A methionine sits among the strands that form the binding site on this target, a flavin reductase from Microbacteriaceae. Around it lie valines and leucines, interspersed with serines, a tyrosine and several charged residues.

Target sequence: MTLETEAALTSTVLRSVFSCFPSGVVSLCALTRDESGTPAPHGMVASSFTSVSIDPPLVSVYIAEGSSTWAQLRQVERIGVSVLGAAHSVLGRQMSVRGVDRFAGIDWRTRPNGAIYLDGAAATFECSVEMELEVGDHTLAVLRIHDVDTDMSVEPLVFHQSKFKQLAGR

Starting binder sequence: SNSPNAPSKAQLAEFIGDLDNSLAYEREKLRRLREEGAPRGEIEATANHIRQLEQIRAVAKRAYAQ

In silico complex, binder last:
């Protein structure tokens, strides 16, 4: 196989190459209410979070096509975005698993507008969906920021080579 | 399937303008960091951010052309 062969662009190869780029990890979480008024938390994690604009205040995230969690989140008034800290590796894995209670044992809080934030995050963003654009097998979700908070003492969780890692330097 | 948040052409035009402003800021930041001899990690992070914004802009431009 040569470096120029089109057969080398399999899903496995692409995922492996993409994983070499280190990224932060965010959670996107919100409550919904059914007709009975019973709250139902929904959440997912993403490693593709990018700042887009300061004025207007925009961020973006790529969402895999067919995400059932995103089907819920795209409809809410406010999504809580939490930048995960180094201590969040277990909950980061849990929040990505299908068919389980993703919020079991996790410390989280909510606001009246339904946004959910994870305790111990390095930063939080309160967002609404501004627009969605289709990009191959993903949706590019553009989010407008309405409020933020930060804890500069929290070291970030890093995603690299398909693993959660920490920054070196202490 | 179509998203309930699909943008109009007017929203796309405004968004492309916002991306152009963000790119102008980041490109000037990168120039300054290189001129000042900033740490390689900071230079690389800024360059990567520019590439991400360029990709997003390309997506928005393609959507606008449709």
């Amino acid at each position: 196989m040569t470096l120029e062969t089109e057969a080398a662009l399999t899903s496995t190869v692409l995922r492996s190459v993409f994983s070499c780029f280190p990224s932060g990890v965010v959670s996107l979480c919100a409550l919904t209410r059914d007709e009975s008024g019973t709250p139902a938390p929904h959440g997912m994690v993403a490693s593709s979070f990018t700042s887009v604009s300061i004025d207007p205040p925009l961020v973006s995230v790529y969402i895999a096509e067919g995400s059932s969690t995103w089907a819920q989140l795209r409809q809410v008034e406010r999504i809580g975005v939490s930048v995960l800290g180094a201590a969040h590796s277990v909950l980061g894995r849990q929040m990505s698993v299908r068919g389980v209670d993703r919020f079991a044992g996790i410390d989280w809080r909510t606001r009246p507008n339904g946004a959910i934030y994870l305790d111990g995050a390095a930063a939080t963003f309160e967002c609404s969906v501004e627009m969605e654009l289709e990009v191959g097998d993903h949706t590019l979700a553009v989010l407008r920021i309405h409020d933020v908070d930060t804890d500069m003492s929290v070291e970030p969780l890093v995603f690299h080579q398909s693993k959660f890692k920490q920054l070196a330097g202490r | 399937s179509n998203s309930p948040n699909a943008p109009s052409k007017a929203q796309l035009a405004e968004f492309i303008g916002d991306l152009d402003n963000s790119l102008a800021y980041e490109r000037e930041k990168l120039r300054r960091l290189r001129e000042e001899g900033a740490p390689r990690g900071e230079i690389e992070a800024t360059a990567n951010h520019i590439r991400q914004l360029e990709q997003i802009r390309a997506v928005a431009k393609r959507a606008y052309a449709q």

The binder meets this surface with an N-terminal loop and two helices. The loop runs alongside the target's M131 and E132, the first helix lies over its V52, P56 and L58, and the second reaches from its T50 to V135. All structures and binding changes described here come from a computational model's assessment of predicted interfaces, and none is measured. Each design is made from, and compared with, the best one so far, called the reference. Edits always name binder residues.

## Design 1: positions 49 and 53

H49T/L53W gives a large predicted loss. In the starting binder, H49 rests on the target's S51 and hydrogen-bonds to its backbone, while L53 lies against the neighboring V52. The model cannot place the edited binder reliably. Threonine may be too short or tryptophan too bulky, but their effects cannot be separated.

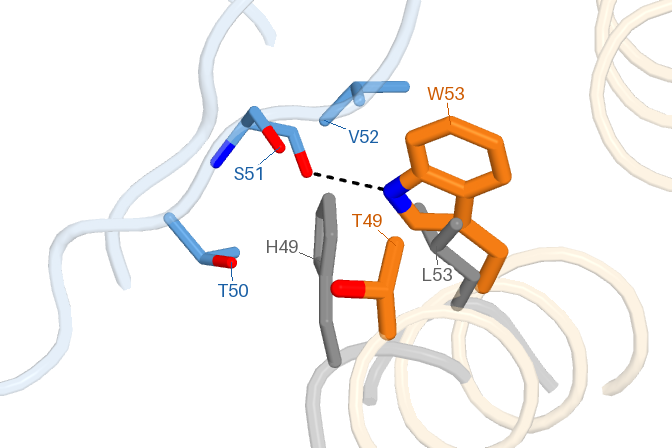
H49T/L53W beside target T50, S51 and V52, with old side chains in gray, new ones in orange and target residues in blue. These views use one predicted model apiece and draw its polar contacts as dashes; only those that persist from model to model count as bonds in the text.

## Design 2: position 3

S3N is a better predicted binder and becomes the reference. Serine and asparagine both hydrogen-bond to the target's E132 from the loop. Elsewhere, binder P4 leaves target R74, and binder L12 leaves target L133. The longer amide may meet the glutamate at a better angle, although the contacts alone do not explain the gain.

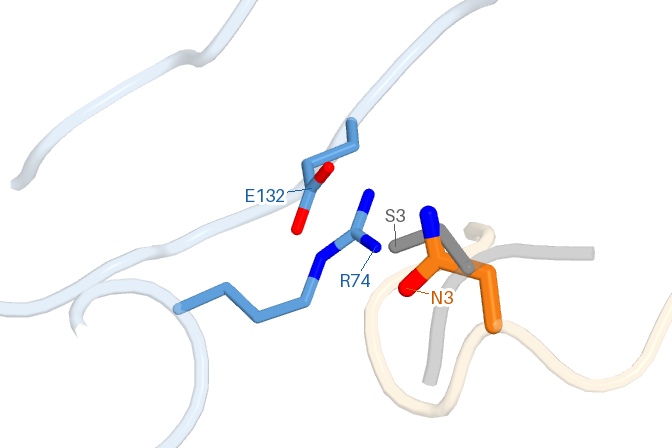
S3N with target R74 and E132.

## Design 3: positions 3 and 22

With N3G/S22H, predicted affinity decreases, and the reference is kept. Glycine gives up the hydrogen bond to target E132. In the first helix, histidine trades serine's bond to the target's V52 backbone for packing against V52, S53 and I54. Binder P4 also returns to target R74. The added packing apparently fails to repay the lost polar contacts.

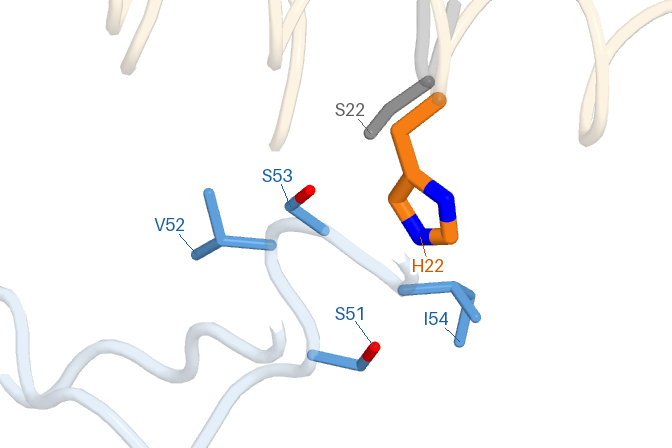
S22H with target S51, V52, S53 and I54.

## Design 4: positions 5 and 59

N5Y/V59I is computed to be favorable, and both edits are carried forward. Tyrosine keeps asparagine's hydrogen bonds to the target's R74 and E132 backbones and its packing on V129, M131 and E132. It gives up the side-chain bond to E132 but now lies against R74, to which binder N3 also bonds. In the second helix, isoleucine retains valine's contacts with target L133 and V135 and extends to Y62. Either larger side chain could account for the gain by covering more surface.

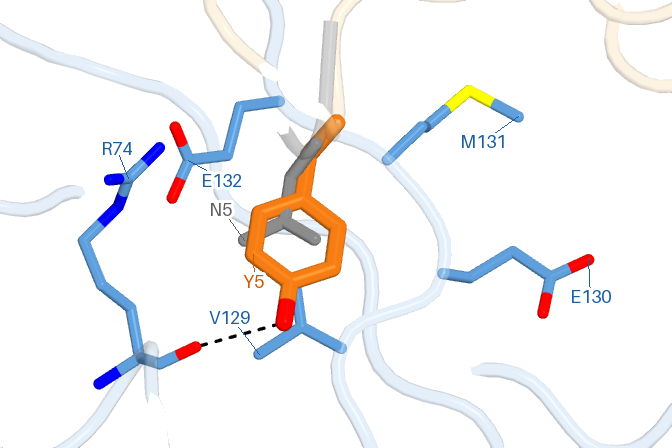
N5Y with target R74 and V129 through E132.

## Design 5: positions 5 and 18

Y5G/D18A is a poorer predicted binder and is set aside. Glycine retains only the main-chain hydrogen bond with target E132, losing tyrosine's hold on R74, V129 and M131, and binder N3 no longer bonds to E132. Alanine touches target P56 as aspartate does. The contacts point to the loop as the likelier cause, though neither edit is isolated.

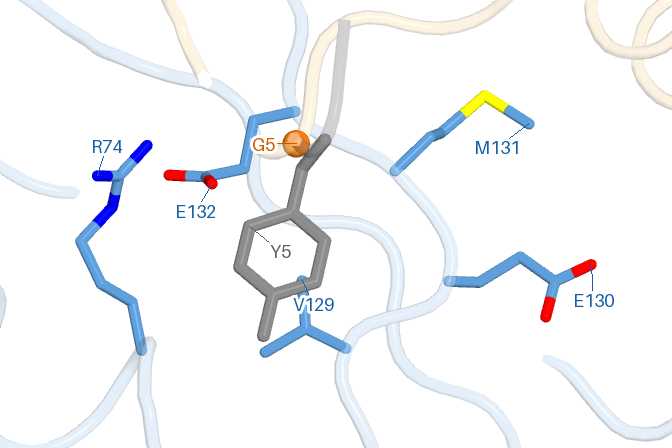
Y5G with target R74 and V129 through E132.

## Design 6: positions 11 and 15

Predicted affinity is much lower for Q11M/F15W, which is not retained. In the reference, Q11 only grazes target M131, whereas F15 fits among the target's V52, L58, M131 and V142. No dependable binding mode emerges for the variant. Tryptophan may overfill this hydrophobic patch, but the methionine could also contribute.

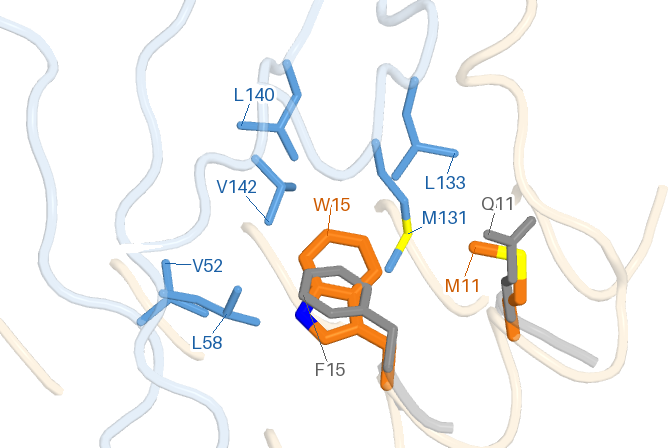
Q11M/F15W with target V52, L58, M131, L133, L140 and V142.

## Design 7: position 53

L53F is computed to be strongly unfavorable, so leucine stays. Phenylalanine keeps the contact with target V52 and adds S51, but binder H49 loses its hydrogen bond to the S51 backbone. The rigid ring seems to crowd the strand and displace its neighbor, which would also fit the earlier result with tryptophan.

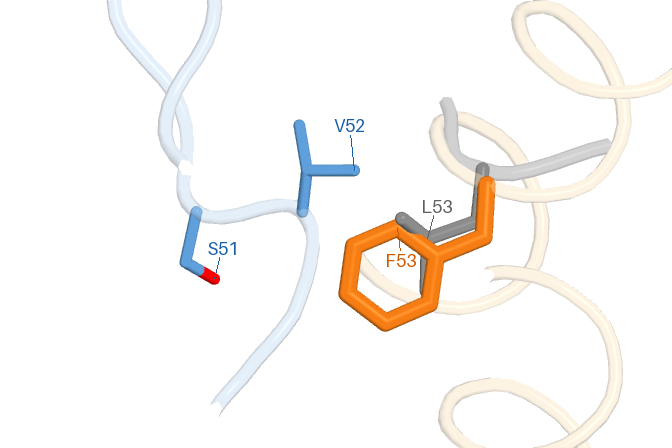
L53F with target S51 and V52.

## Design 8: positions 3 and 59

N3E/I59R brings a large predicted loss and is discarded. In the reference, N3 hydrogen-bonds to target R74 and E132, and I59 covers target Y62, L133 and V135. The variant's position on the target is uncertain. Both edits are chemically suspect, since glutamate would face the like charge of E132 and arginine would bring a charge onto a largely nonpolar surface.

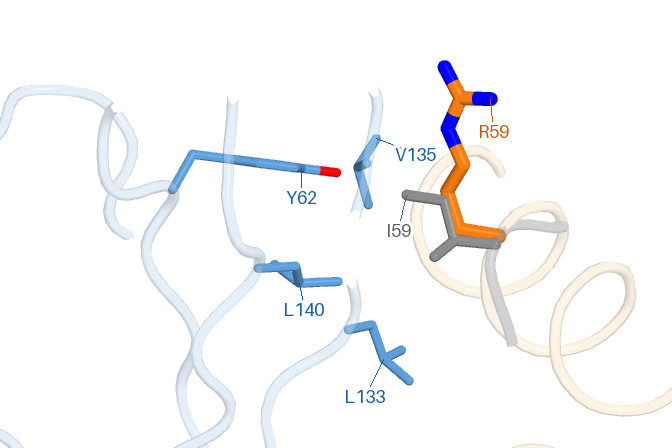
I59R with target Y62, L133, V135 and L140.

## Design 9: position 15

With F15Q, predicted affinity decreases sharply, and phenylalanine is retained. The model finds no reliable placement once the ring is gone from target V52, L58, M131 and V142. These side chains offer little to a polar amide. Because the edit stands alone, it suggests that F15 anchors the interface.

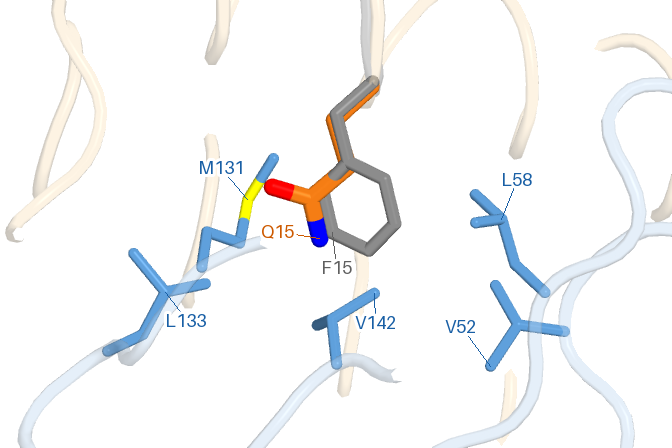
F15Q, laid onto the earlier design's pose, with target V52, L58, M131, L133 and V142.

## Design 10: positions 52 and 56

Q52V/I56E leaves predicted affinity about the same, and the reference stands. Valine touches target T50 as glutamine does. Glutamate keeps isoleucine's contact with target L140, lies against Y62 and hydrogen-bonds to S60 and Y62. Those hydroxyl groups may offset the cost of burying a charge, although opposing effects of the two edits cannot be excluded.

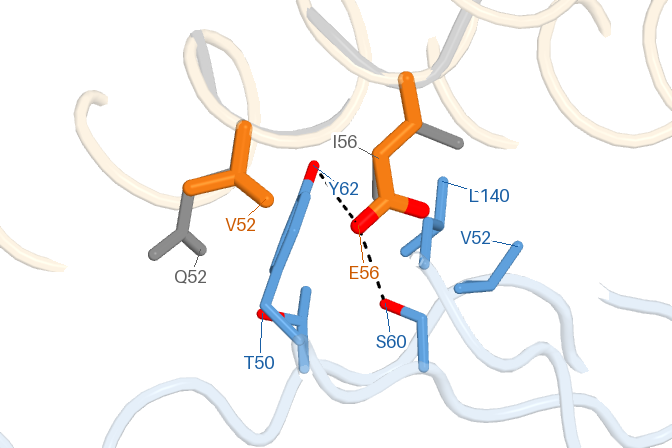
Q52V/I56E with target T50, V52, S60, Y62 and L140.

## Design 11: position 5

Y5H is a comparable predicted binder and does not replace the reference. Histidine reproduces tyrosine's packing on target R74, V129, M131 and E132, along with the hydrogen bonds to the R74 and E132 backbones. A smaller ring appears sufficient, with no particular need for the phenolic hydroxyl.

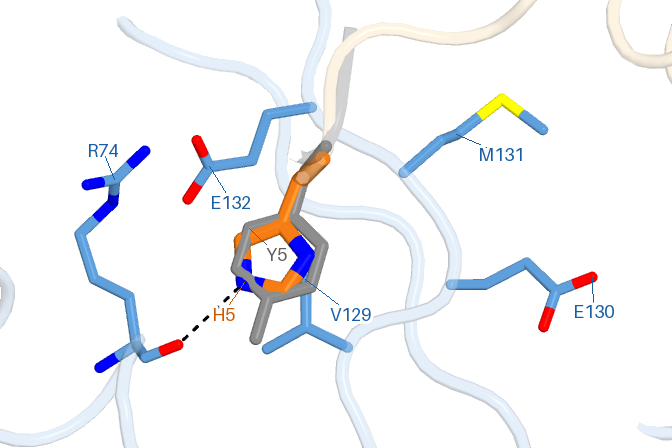
Y5H with target R74 and V129 through E132.

## Design 12: position 18

D18N yields a predicted gain and becomes the reference. Both side chains rest on target P56, so the contacts show no cause. A plausible one is electrostatic: the target's D55 is next to that proline, and asparagine removes a nearby negative charge while preserving shape. Any similar benefit from the earlier D18A could have been masked by Y5G.

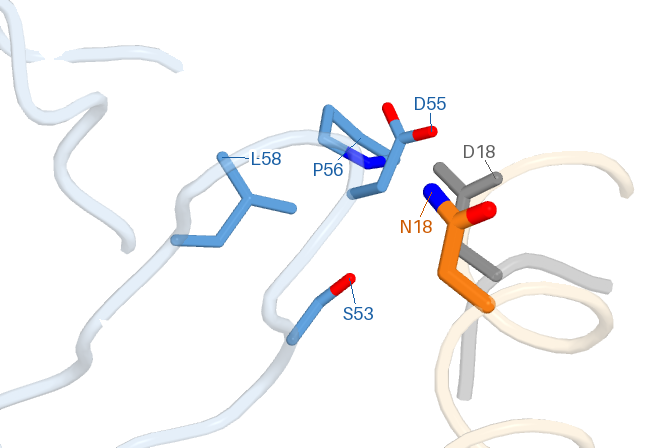
D18N with target S53, D55, P56 and L58.

## Design 13: position 63

A63D is a much poorer predicted binder and is dropped. Alanine and aspartate each make only glancing contact with target L133. Binder Q52 gains a hydrogen bond to target T50, and binder R62 one to the target's E134 backbone, but binder I59 leaves target Y62. A carboxylate beside leucine may be costly enough to shift the second helix, and the new bonds evidently do not compensate.

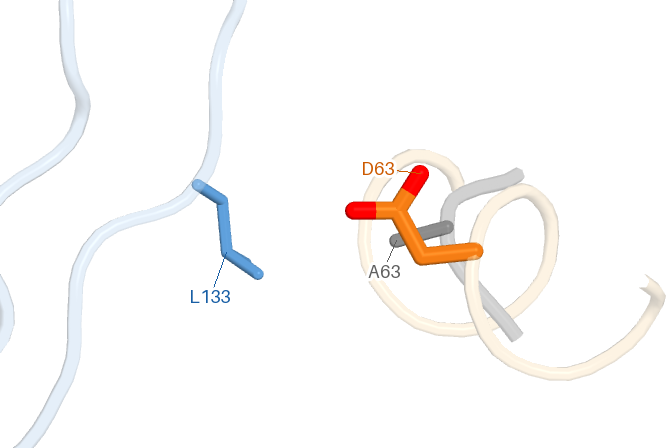
A63D with target L133.

## Design 14: positions 22 and 52

S22A/Q52M is computed to be highly unfavorable, leaving the reference unchanged. Alanine lacks the hydroxyl that bonds to the target's V52 backbone and scarcely reaches that residue. Methionine likewise keeps little of glutamine's contact with target T50. Both designs that replace S22 lose its bond and fare worse, which implicates the serine, though each carries a second edit.

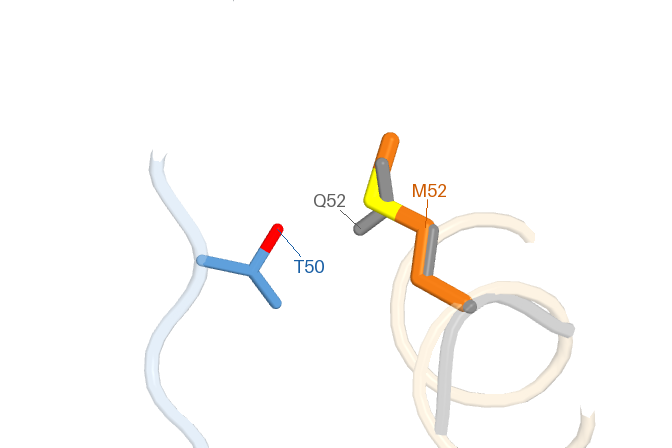
Q52M with target T50.

## Design 15: position 19

Predicted affinity is far lower with L19F, which is not carried forward. Leucine and phenylalanine both lie against target V52, so the contacts leave the loss unexplained. Binder F15, S22 and L53 converge on the same valine, and there may be no room for another ring.

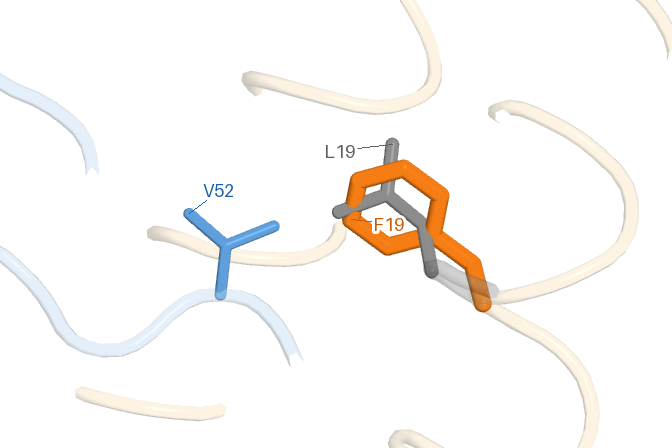
L19F with target V52.

## Design 16: positions 15 and 53

F15M/L53A produces a large predicted loss and is set aside. The edits remove the ring from target V52, L58, M131 and V142 and shorten the leucine that meets V52, and the resulting complex cannot be modelled with confidence. Both replacements are nonpolar, so hydrophobicity without matching size and shape seems insufficient in at least one of these positions.

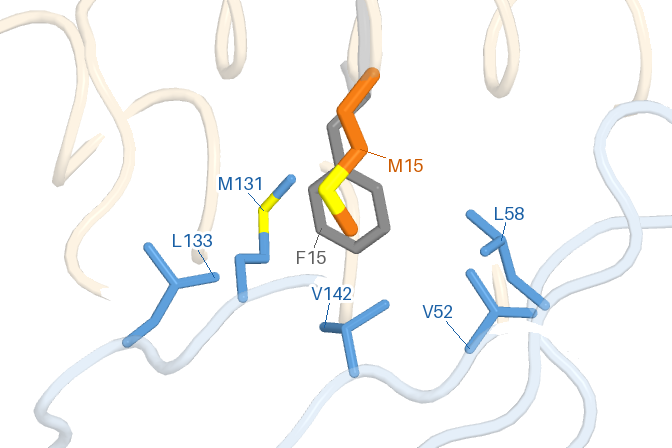
F15M with target V52, L58, M131, L133 and V142.

## Design 17: position 5

With Y5S, predicted affinity decreases steeply, and tyrosine stays. Serine keeps the main-chain bond to target E132, touches M131 and E132, and adds a further hydrogen bond to the glutamate, but loses R74 and V129. Asparagine, tyrosine and histidine all reach those residues, whereas glycine and serine do not, so reach probably matters. The contacts do not show why this loss exceeds that of Y5G/D18A.

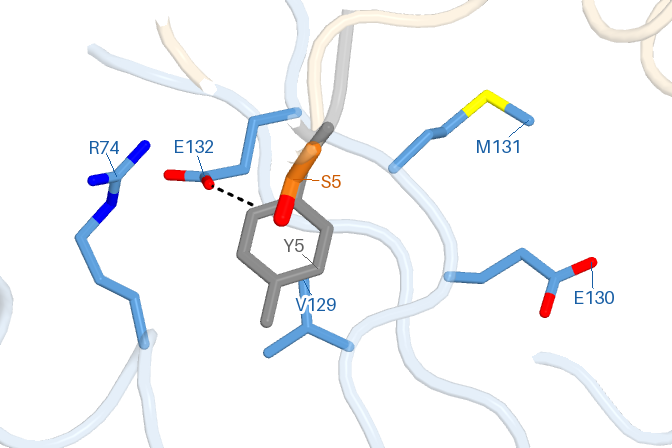
Y5S with target R74 and V129 through E132.

## What the target favors

The best design overall is design 12, which carries S3N/N5Y/D18N/V59I. Its interface is modelled with confidence, and its predicted affinity is far higher than that of the starting binder.

Final binder sequence: SNNPYAPSKAQLAEFIGNLDNSLAYEREKLRRLREEGAPRGEIEATANHIRQLEQIRAIAKRAYAQ

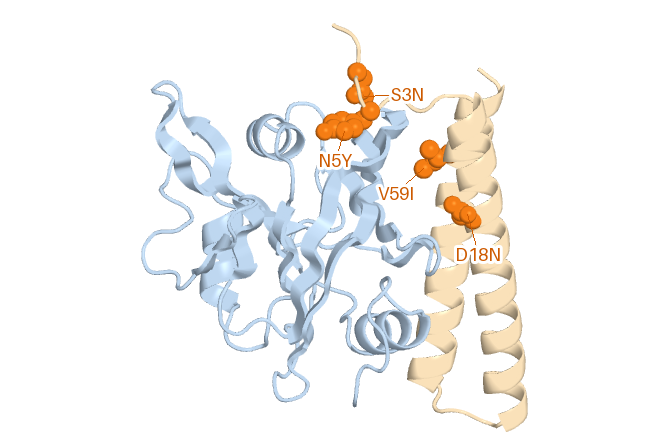
The final complex, with the target in pale blue, the binder in pale orange and side chains that differ from the start as orange spheres.

The predictions favor a closely fitted hydrophobic center. Binder F15 covers target V52, L58, M131 and V142, while leucines at binder positions 19 and 53 flank V52. Isoleucine at 59 suits the target's Y62, L133, V135 and L140, although its benefit is not separated from that of N5Y.

Around this center, the model prefers mostly uncharged polar groups. Binder position 3 does best with asparagine, bonding to target R74 and E132, and position 5 with tyrosine or histidine, spanning R74, V129, M131 and E132. Asparagine is preferred to aspartate at 18, near target D55. Binder S22 and H49 appear worth keeping for their bonds to the target's V52 and S51 backbones. Binder positions 52 and 56 are more permissive, accepting valine and glutamate together.

The clearest things to avoid, according to the predictions, are phenylalanine at binder position 19 or 53, a polar replacement for F15, a very short side chain at 5 and a negative charge at 63. Extra contacts that come at the expense of existing packing or backbone hydrogen bonds tend to lower predicted affinity.